User: The target is a bacterial DUF3892 domain-containing protein.

Target sequence: MAIRITCINKDNGFHENPNLAITHLGWIGEDGNTGKSTRLEIYNWIKNKKGEAYVADIYGNRAKVITAETYNGTQYLKTEADHSTKNNLLSLPECN

Starting nanobody, numbered sequentially like the target: DVQLVESGGGLVQPGGSLRLSCAASGFISSIDIYGWFRQAPGKEREFIGAIFSNDNSTFYAVSVKGRFTISRDNSKNTLYLQMNSLRPEDTAVYYCAATRYSPAGGKGFKYWGQGTLVTVSS

In silico complex, binder last:
């Protein structure tokens, strides 16, 4: 079942990769379930449990959320086609 | 601390249209998501769609196939469900819902209205 990521929370730390600032992600599923999960929980769900996640803009354009690792092995999330500011994770608003 | 009150339900003929309203009150400034659900007799509650308070973008269940539209009037703290091309299978009690994302990993919607009955029949 796919989830849409709708908001993020970020820390105030300095990061080699700005995506590492993401601590939590808010989401909604097609059945109406919602939650807020840590970056690592979403990473493991996608990587190890074949979870599907995406972001979308107000026009309905979607970008798939995928797992990645830094050179040093730090696990993080990004959009698959990270060439558009409209559809990347860092463009999402803060969760309340 | 959040109250939701639906209105606008009633009897409508197949092919007709109906707009439901949901008035939100209480401590609503931190609500992340408003949603619409429905429950037909003898069936489980079904998600219809949601509107996100941060940008008013919408998200719809496949089952409504563009026949239903969710919108919001922020000045009145009111959520709408516009239902078009109604069919007898749309007969259900329709619920407005709202929630905040929780760090403890909350699931589903926390706040619910009492529901409003929509009957689609000749």
């Amino acid at each position: 079942m796919a989830i849409r990521i709708t908001c993020i929370n970020k820390d105030n730390g300095f990061h080699e990769n700005p995506n590492l600032a993401i601590t939590h992600l808010g989401w909604i599923g097609e059945d109406g379930n919602t939650g807020k999960s840590t970056r690592l929980e979403i990473y493991n769900w996608i990587k190890n449990k074949k979870g599907e996640a995406y972001v979308a803009d107000i026009y309905g354009n979607r970008a798939k959320v995928i797992t990645a690792e830094t050179y040093n092995g730090t696990q993080y999330l990004k959009t698959e086609a990270d060439h558009s500011t409209k559809n990347n994770l860092l463009s999402l608003p803060e969760c309340n | 601390d959040v109250q939701l009150v639906e209105s606008g339900g009633g009897l409508v003929q197949p092919g007709g249209s109906l707009r439901l309203s949901c008035a939100a009150s209480g401590f609503i400034s931190s609500i992340d998501i408003y949603g619409w659900f429905r429950q037909a007799p003898g069936k489980e509650r079904e998600f219809i769609g949601a509107i996100f308070s941060n940008d008013n973008s919408t998200f719809y269940a496949v089952s409504v196939k563009g026949r239903f539209t969710i919108s919001r009037d922020n000045s009145k703290n009111t959520l709408y469900l516009q239902m078009n091309s109604l069919r007898p299978e749309d007969t259900a009690v329709y619920y407005c819902a709202a929630t905040r994302y929780s760090p403890a990993g909350g699931k589903g919607f926390k706040y619910w209205g009492q529901g409003t009955l929509v009957t689609v029949s000749s």

All structures and binding effects here are computed predictions, not measurements. What does G108S in the nanobody's CDR3 do in the first round?

Advisor: The modelled interface is about as good as before, so the starting design stays. Glycine grazes target G32, N33 and T34, and serine only N33. Backbone hydrogen bonds to target T34 and K36 appear elsewhere, without a net benefit.

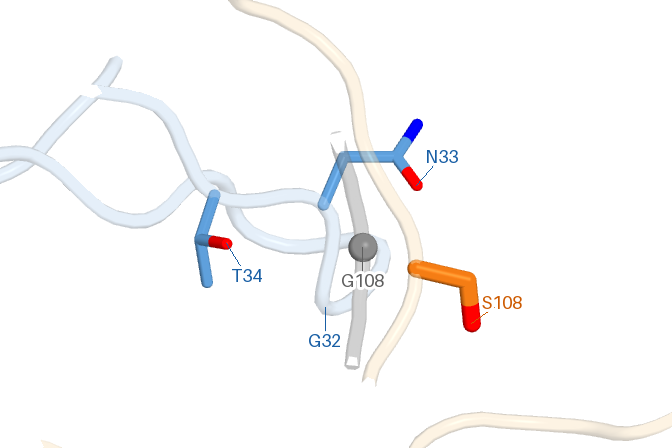
G108S near target G32, N33 and T34, with the old side chain gray, the new one orange and target residues blue. Dashes in these pictures mark polar contacts in a single prediction; the text follows the consensus of the predictions, so the two can differ.

User: What about I33V in CDR1?

Advisor: It is predicted to boost binding, giving the best design so far. Isoleucine rests against target T34, whereas the shorter valine only brushes T34 and I28. Binder Y101 now contacts T34, and the backbone of binder I31 bonds to target N96, so the smaller residue may let its neighbours settle.

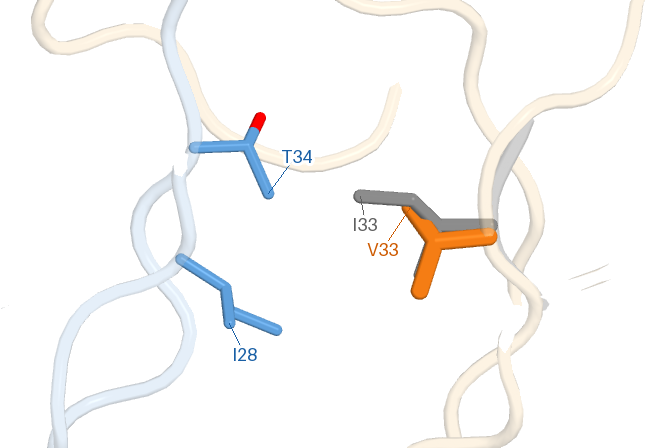
I33V beside target I28 and T34.

User: Keeping V33, what happens with S29I, Y101L and A104F?

Advisor: The modelled interface deteriorates. Binder Y101 hydrogen-bonds to target T6 and lies across C7, G26, W27 and T34 to K36. Leucine retains only G26, T34 and G35. That loss is a plausible cause, since binder positions 29 and 104 make little or no contact, but it is not isolated here.

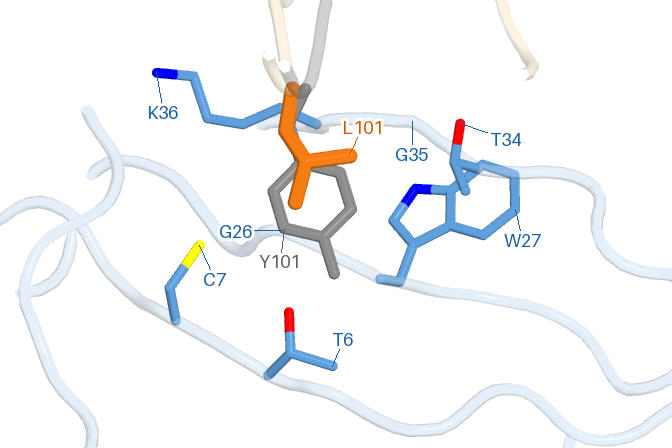
Y101L with target T6, C7, G26, W27 and T34 to K36.

User: And N54W, S102E and F109N together?

Advisor: Predicted binding diminishes sharply. Tryptophan reaches target T6 and C7 but gives up asparagine's hydrogen bond to the E94 backbone. Binder position 102 loses its backbone bond to target K36, and position 109 leaves target I28 and T34. Any of these could contribute.

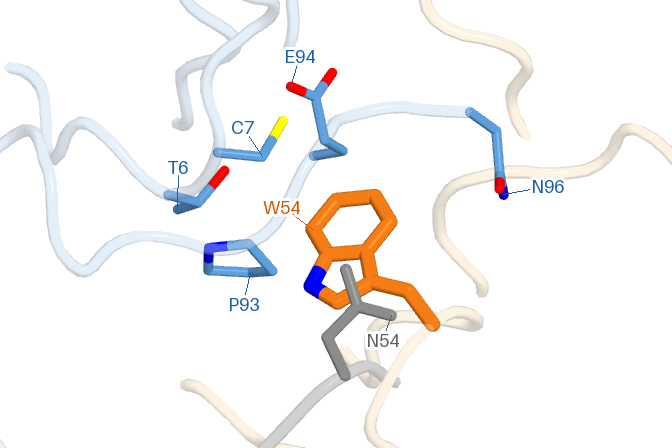
N54W among target T6, C7, P93, E94 and N96.

User: How do V33I, Y101F and K107S fare?

Advisor: The modelled interface deteriorates greatly. The set undoes the valine substitution and removes a hydroxyl and a positive charge from CDR3. The nanobody cannot be placed reliably, so there are no new contacts to interpret.

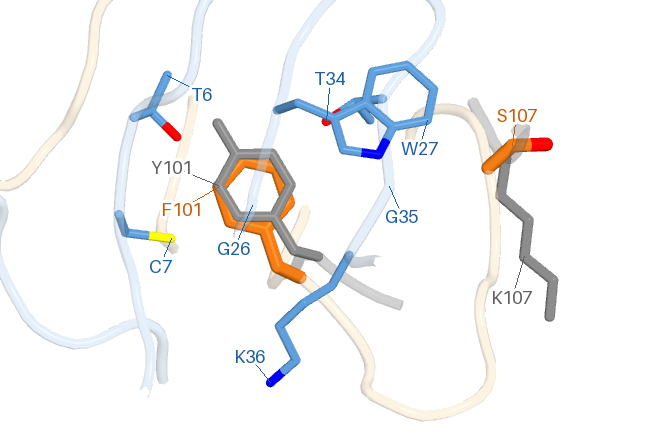
Y101F and K107S, with target T6, W27 and T34 to K36.

User: What does Y101F do alone?

Advisor: It is predicted to diminish binding. The ring still meets target C7, G26 and T34, but the T6 hydrogen bond disappears, along with contacts to W27, G35 and K36. Tyrosine's hydroxyl probably helps anchor the ring on these strands.

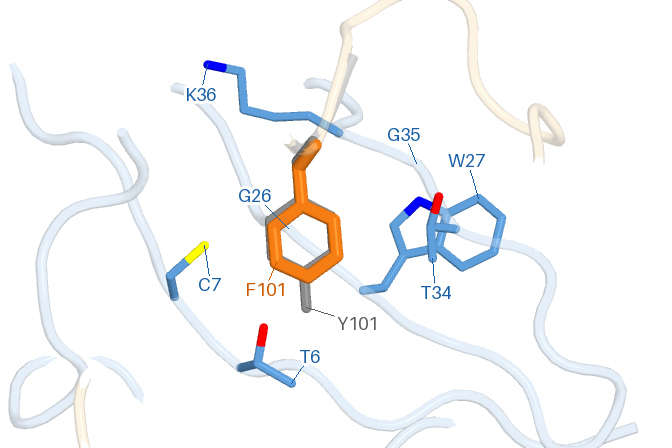
Y101F against target T6, C7, G26, W27 and T34 to K36.

User: What about T99D, also in CDR3?

Advisor: The modelled interface deteriorates. Aspartate hydrogen-bonds to target T34, which threonine only skims, but binder F52 loses target R4 and binder S57 loses target I58. The new bond may not repay those losses or the cost of partly burying a charge.

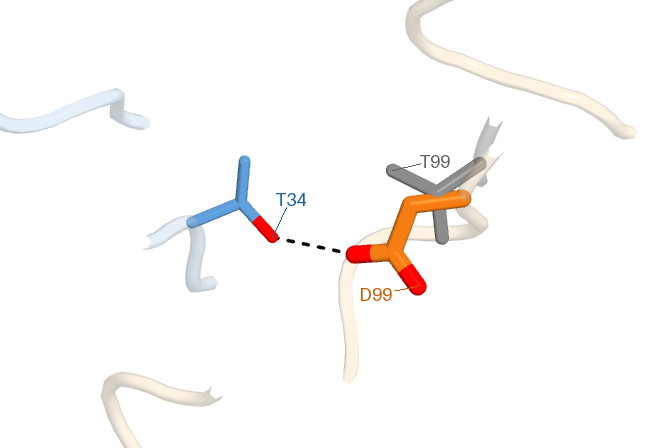
T99D next to target T34.

User: How does S57Y in CDR2 turn out?

Advisor: Binding is predicted to diminish greatly. Serine hydrogen-bonds to target R4 and sits against I58, while the tyrosine variant has no dependable binding arrangement. A large ring may not fit there.

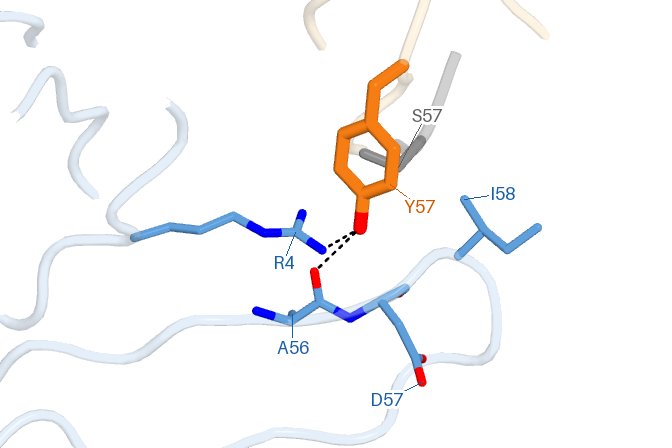
S57Y with target R4, A56, D57 and I58.

User: And S57Y combined with Y101R and P103W?

Advisor: The modelled interface again deteriorates severely, and the nanobody's placement is uncertain. The side chains that bond to target R4 and T6 are both replaced. S57Y alone is already very damaging, so this round says little about the other substitutions.

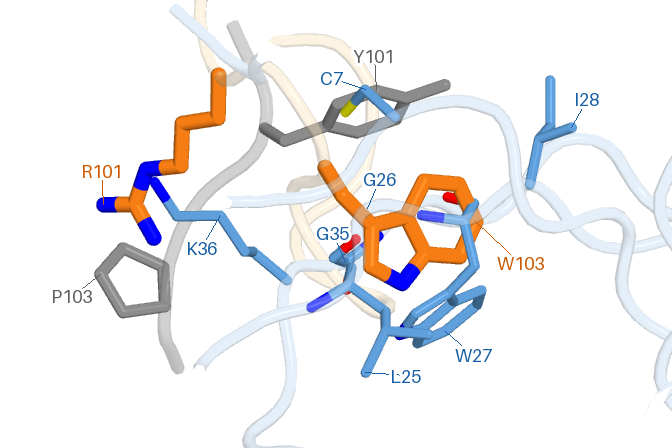
Y101R and P103W laid onto the earlier design's pose, near target C7, G26, W27 and K36.

User: What does K107H do?

Advisor: Predicted binding diminishes. Lysine lightly touches target N33 and T34, while the histidine variant hydrogen-bonds to T34 through its backbone. These contacts do not explain the decline.

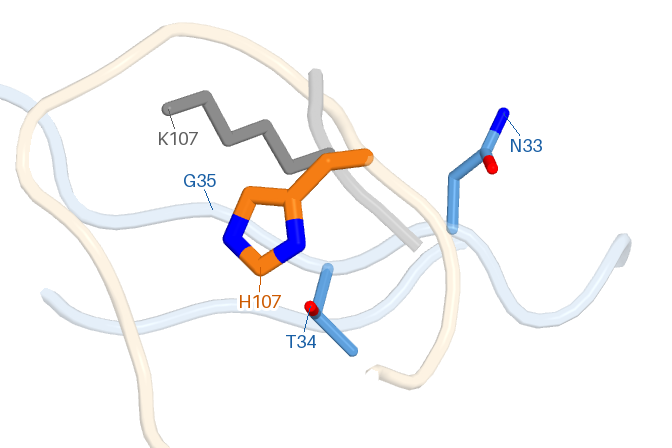
K107H beside target N33, T34 and G35.

User: What about S53P, N54S and P103L?

Advisor: The modelled interface improves, and this becomes the best design so far. Leucine leans on target K36, which proline hardly reached, possibly using the lysine's hydrocarbon stem. Binder S54 keeps target P93 but drops the E94 bond, and binder P53 makes no lasting contact. The backbone bond to target N96 shifts from binder I31 to S30. No single substitution can take the credit.

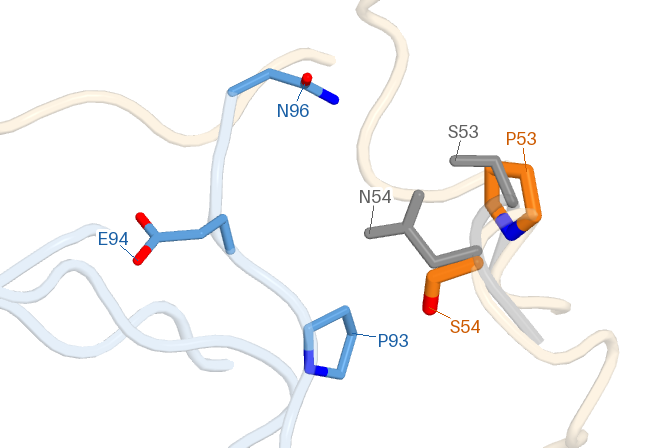
N54S and S53P near target P93, E94 and N96.

User: With those three carried forward, what does S102I do?

Advisor: It is expected to diminish binding. The backbone bond to target K36 survives, but binder L103 loses K36 and binder F109 loses target I28. The branched side chain may shift CDR3.

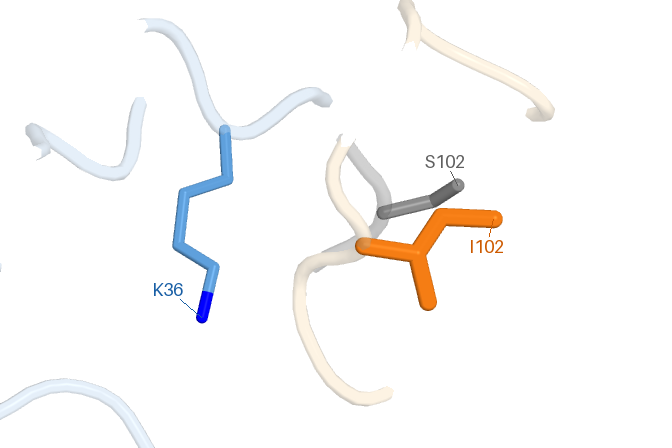
S102I beside target K36.

User: How about D32E, F59Y and G108T?

Advisor: The modelled interface deteriorates markedly, leaving no trustworthy arrangement. Beforehand, binder D32 bonds to target N96, binder F59 covers target I28, G29 and E30, and binder G108 grazes target N33 and T34. Each substitution adds bulk, but their effects cannot be separated.

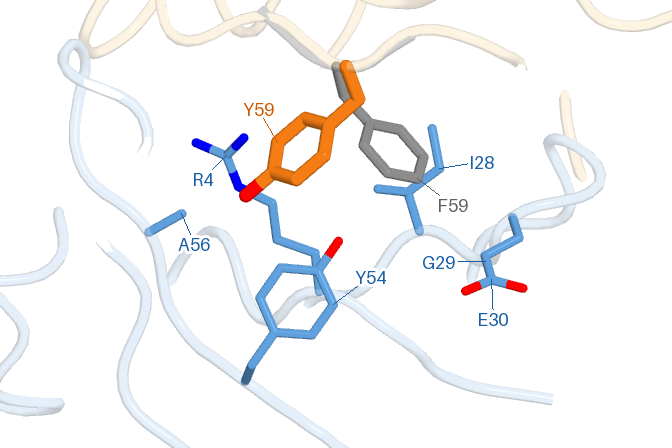
F59Y laid onto the earlier design's pose, near target R4, I28, G29 and E30.

User: And D32P by itself?

Advisor: Predicted binding diminishes steeply, and the complex cannot be modelled with confidence. Aspartate hydrogen-bonds to both the backbone and side chain of target N96. Proline lacks that polar side chain and may also distort CDR1.

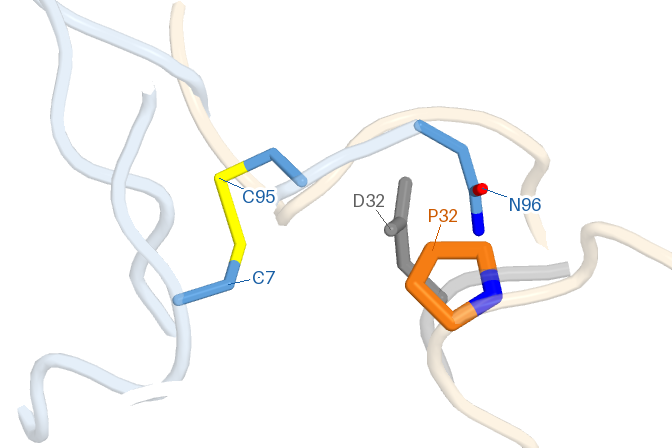
D32P laid onto the earlier design's pose, with target C7, C95 and N96.

User: What does Y101F do in this newer background?

Advisor: The modelled interface deteriorates here too. The ring keeps its contacts with target C7, G26, W27, T34 and G35 but loses the T6 bond. This points more directly to the hydroxyl, although binder F109 also loses target I28.

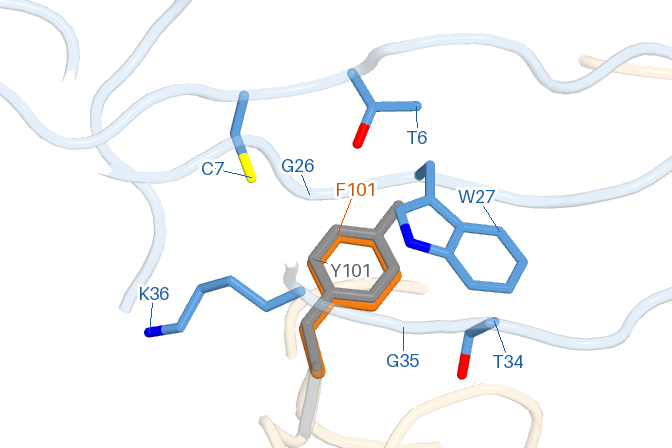
Y101F with target T6, C7, G26, W27, T34 and G35.

User: What happens with S54G?

Advisor: It is predicted to boost binding and is kept in the best design so far. Glycine only brushes target P93, but neighbouring binder D55 now rests against it, and binder I31 regains its backbone bond to target N96. Glycine's flexibility may let CDR2 sit better, outweighing binder F109's lost contact with target I28.

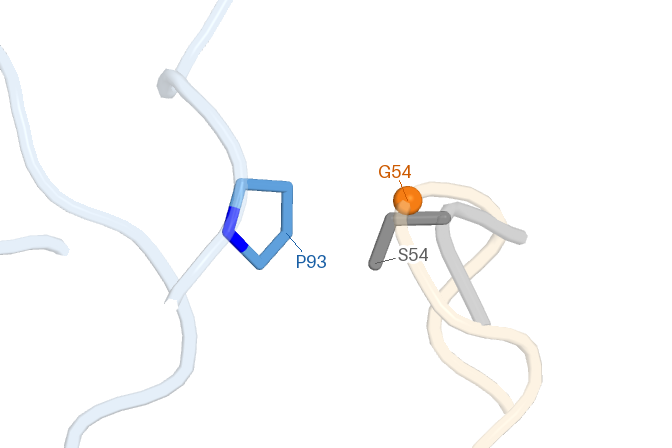
S54G next to target P93.

User: And Y101R on that design?

Advisor: The modelled interface deteriorates substantially. Arginine still bonds to target T6 but loses C7 and W27, and binder S57 no longer bonds to target R4. A hydrogen bond alone seems insufficient without the aromatic ring.

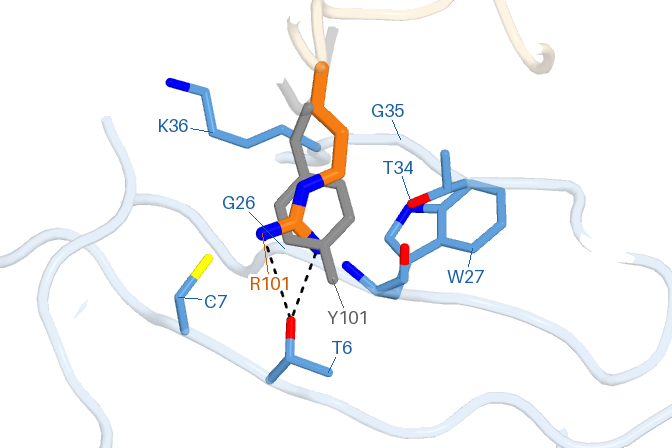
Y101R among target T6, C7, G26, W27, T34 and G35.

User: How does S57V fare?

Advisor: Binding is predicted to diminish strongly. Valine touches target D57 and I58, but its side chain cannot hydrogen-bond to R4, which binder F52 also loses. Together with the tyrosine result, this suggests the position needs to be both small and polar.

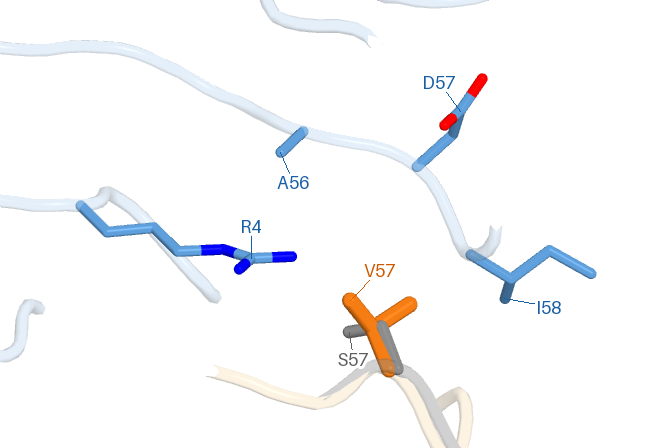
S57V with target R4, A56, D57 and I58.

User: What about F52E?

Advisor: The modelled interface deteriorates drastically, with no reliable placement. Phenylalanine lies against target R4, T6 and I28. Glutamate could in principle pair with R4, but probably cannot replace the ring's broad nonpolar surface.

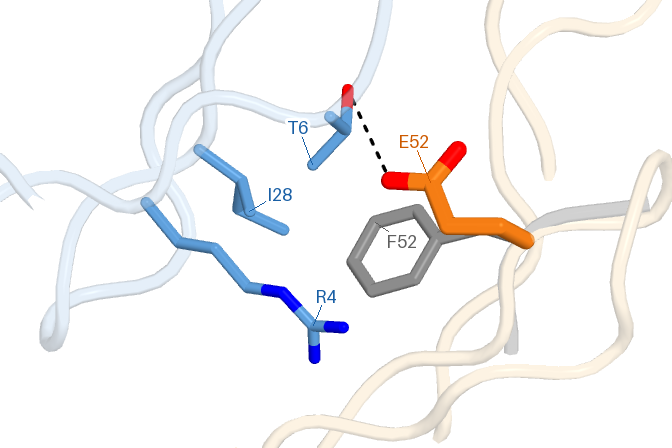
F52E near target R4, T6 and I28.

User: Which design ranks highest, and what does this target want from a binder?

Advisor: The best design carries I33V, S53P, N54G (by way of serine) and P103L. Its interface is confidently modelled and greatly improved over the start.

Its sequence is: DVQLVESGGGLVQPGGSLRLSCAASGFISSIDVYGWFRQAPGKEREFIGAIFPGDNSTFYAVSVKGRFTISRDNSKNTLYLQMNSLRPEDTAVYYCAATRYSLAGGKGFKYWGQGTLVTVSS

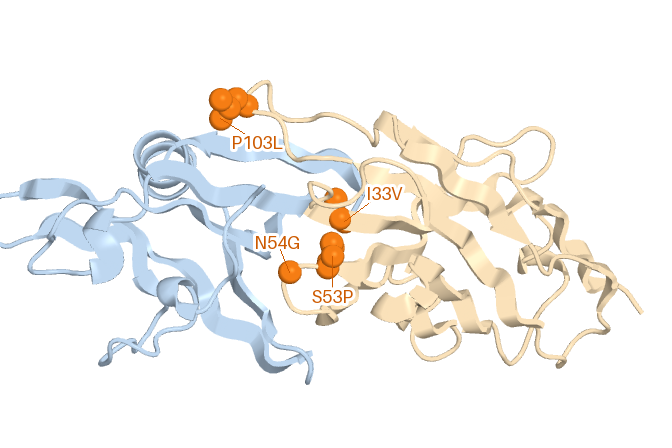
The whole final complex, with the target pale blue, the binder pale orange and side chains that differ from the start as orange spheres.

The predictions favor aromatic side chains across the target's strands. Binder position 101 does best as tyrosine, with a ring over target C7, G26, W27, T34 and G35 and a hydroxyl for T6. Binder F52 covers target R4, T6 and I28. Binder F47 and F59 also meet target I28, and binder F109 meets target T34, though none of these three is varied alone.

Around that core, the predictions favor a small polar serine at binder 57 for target R4, aspartate at binder 32 for target N96, and CDR3 backbone bonds to target T34 and K36. In the binder, valine suits position 33 and glycine 54, while P53 and L103 are supported only as part of a set.

They disfavor bulky or nonpolar residues at binder 57, glutamate at 52, proline at 32 and the tested replacements of Y101, as well as T99D, S102I and K107H. An added hydrogen bond does not by itself mean better predicted binding.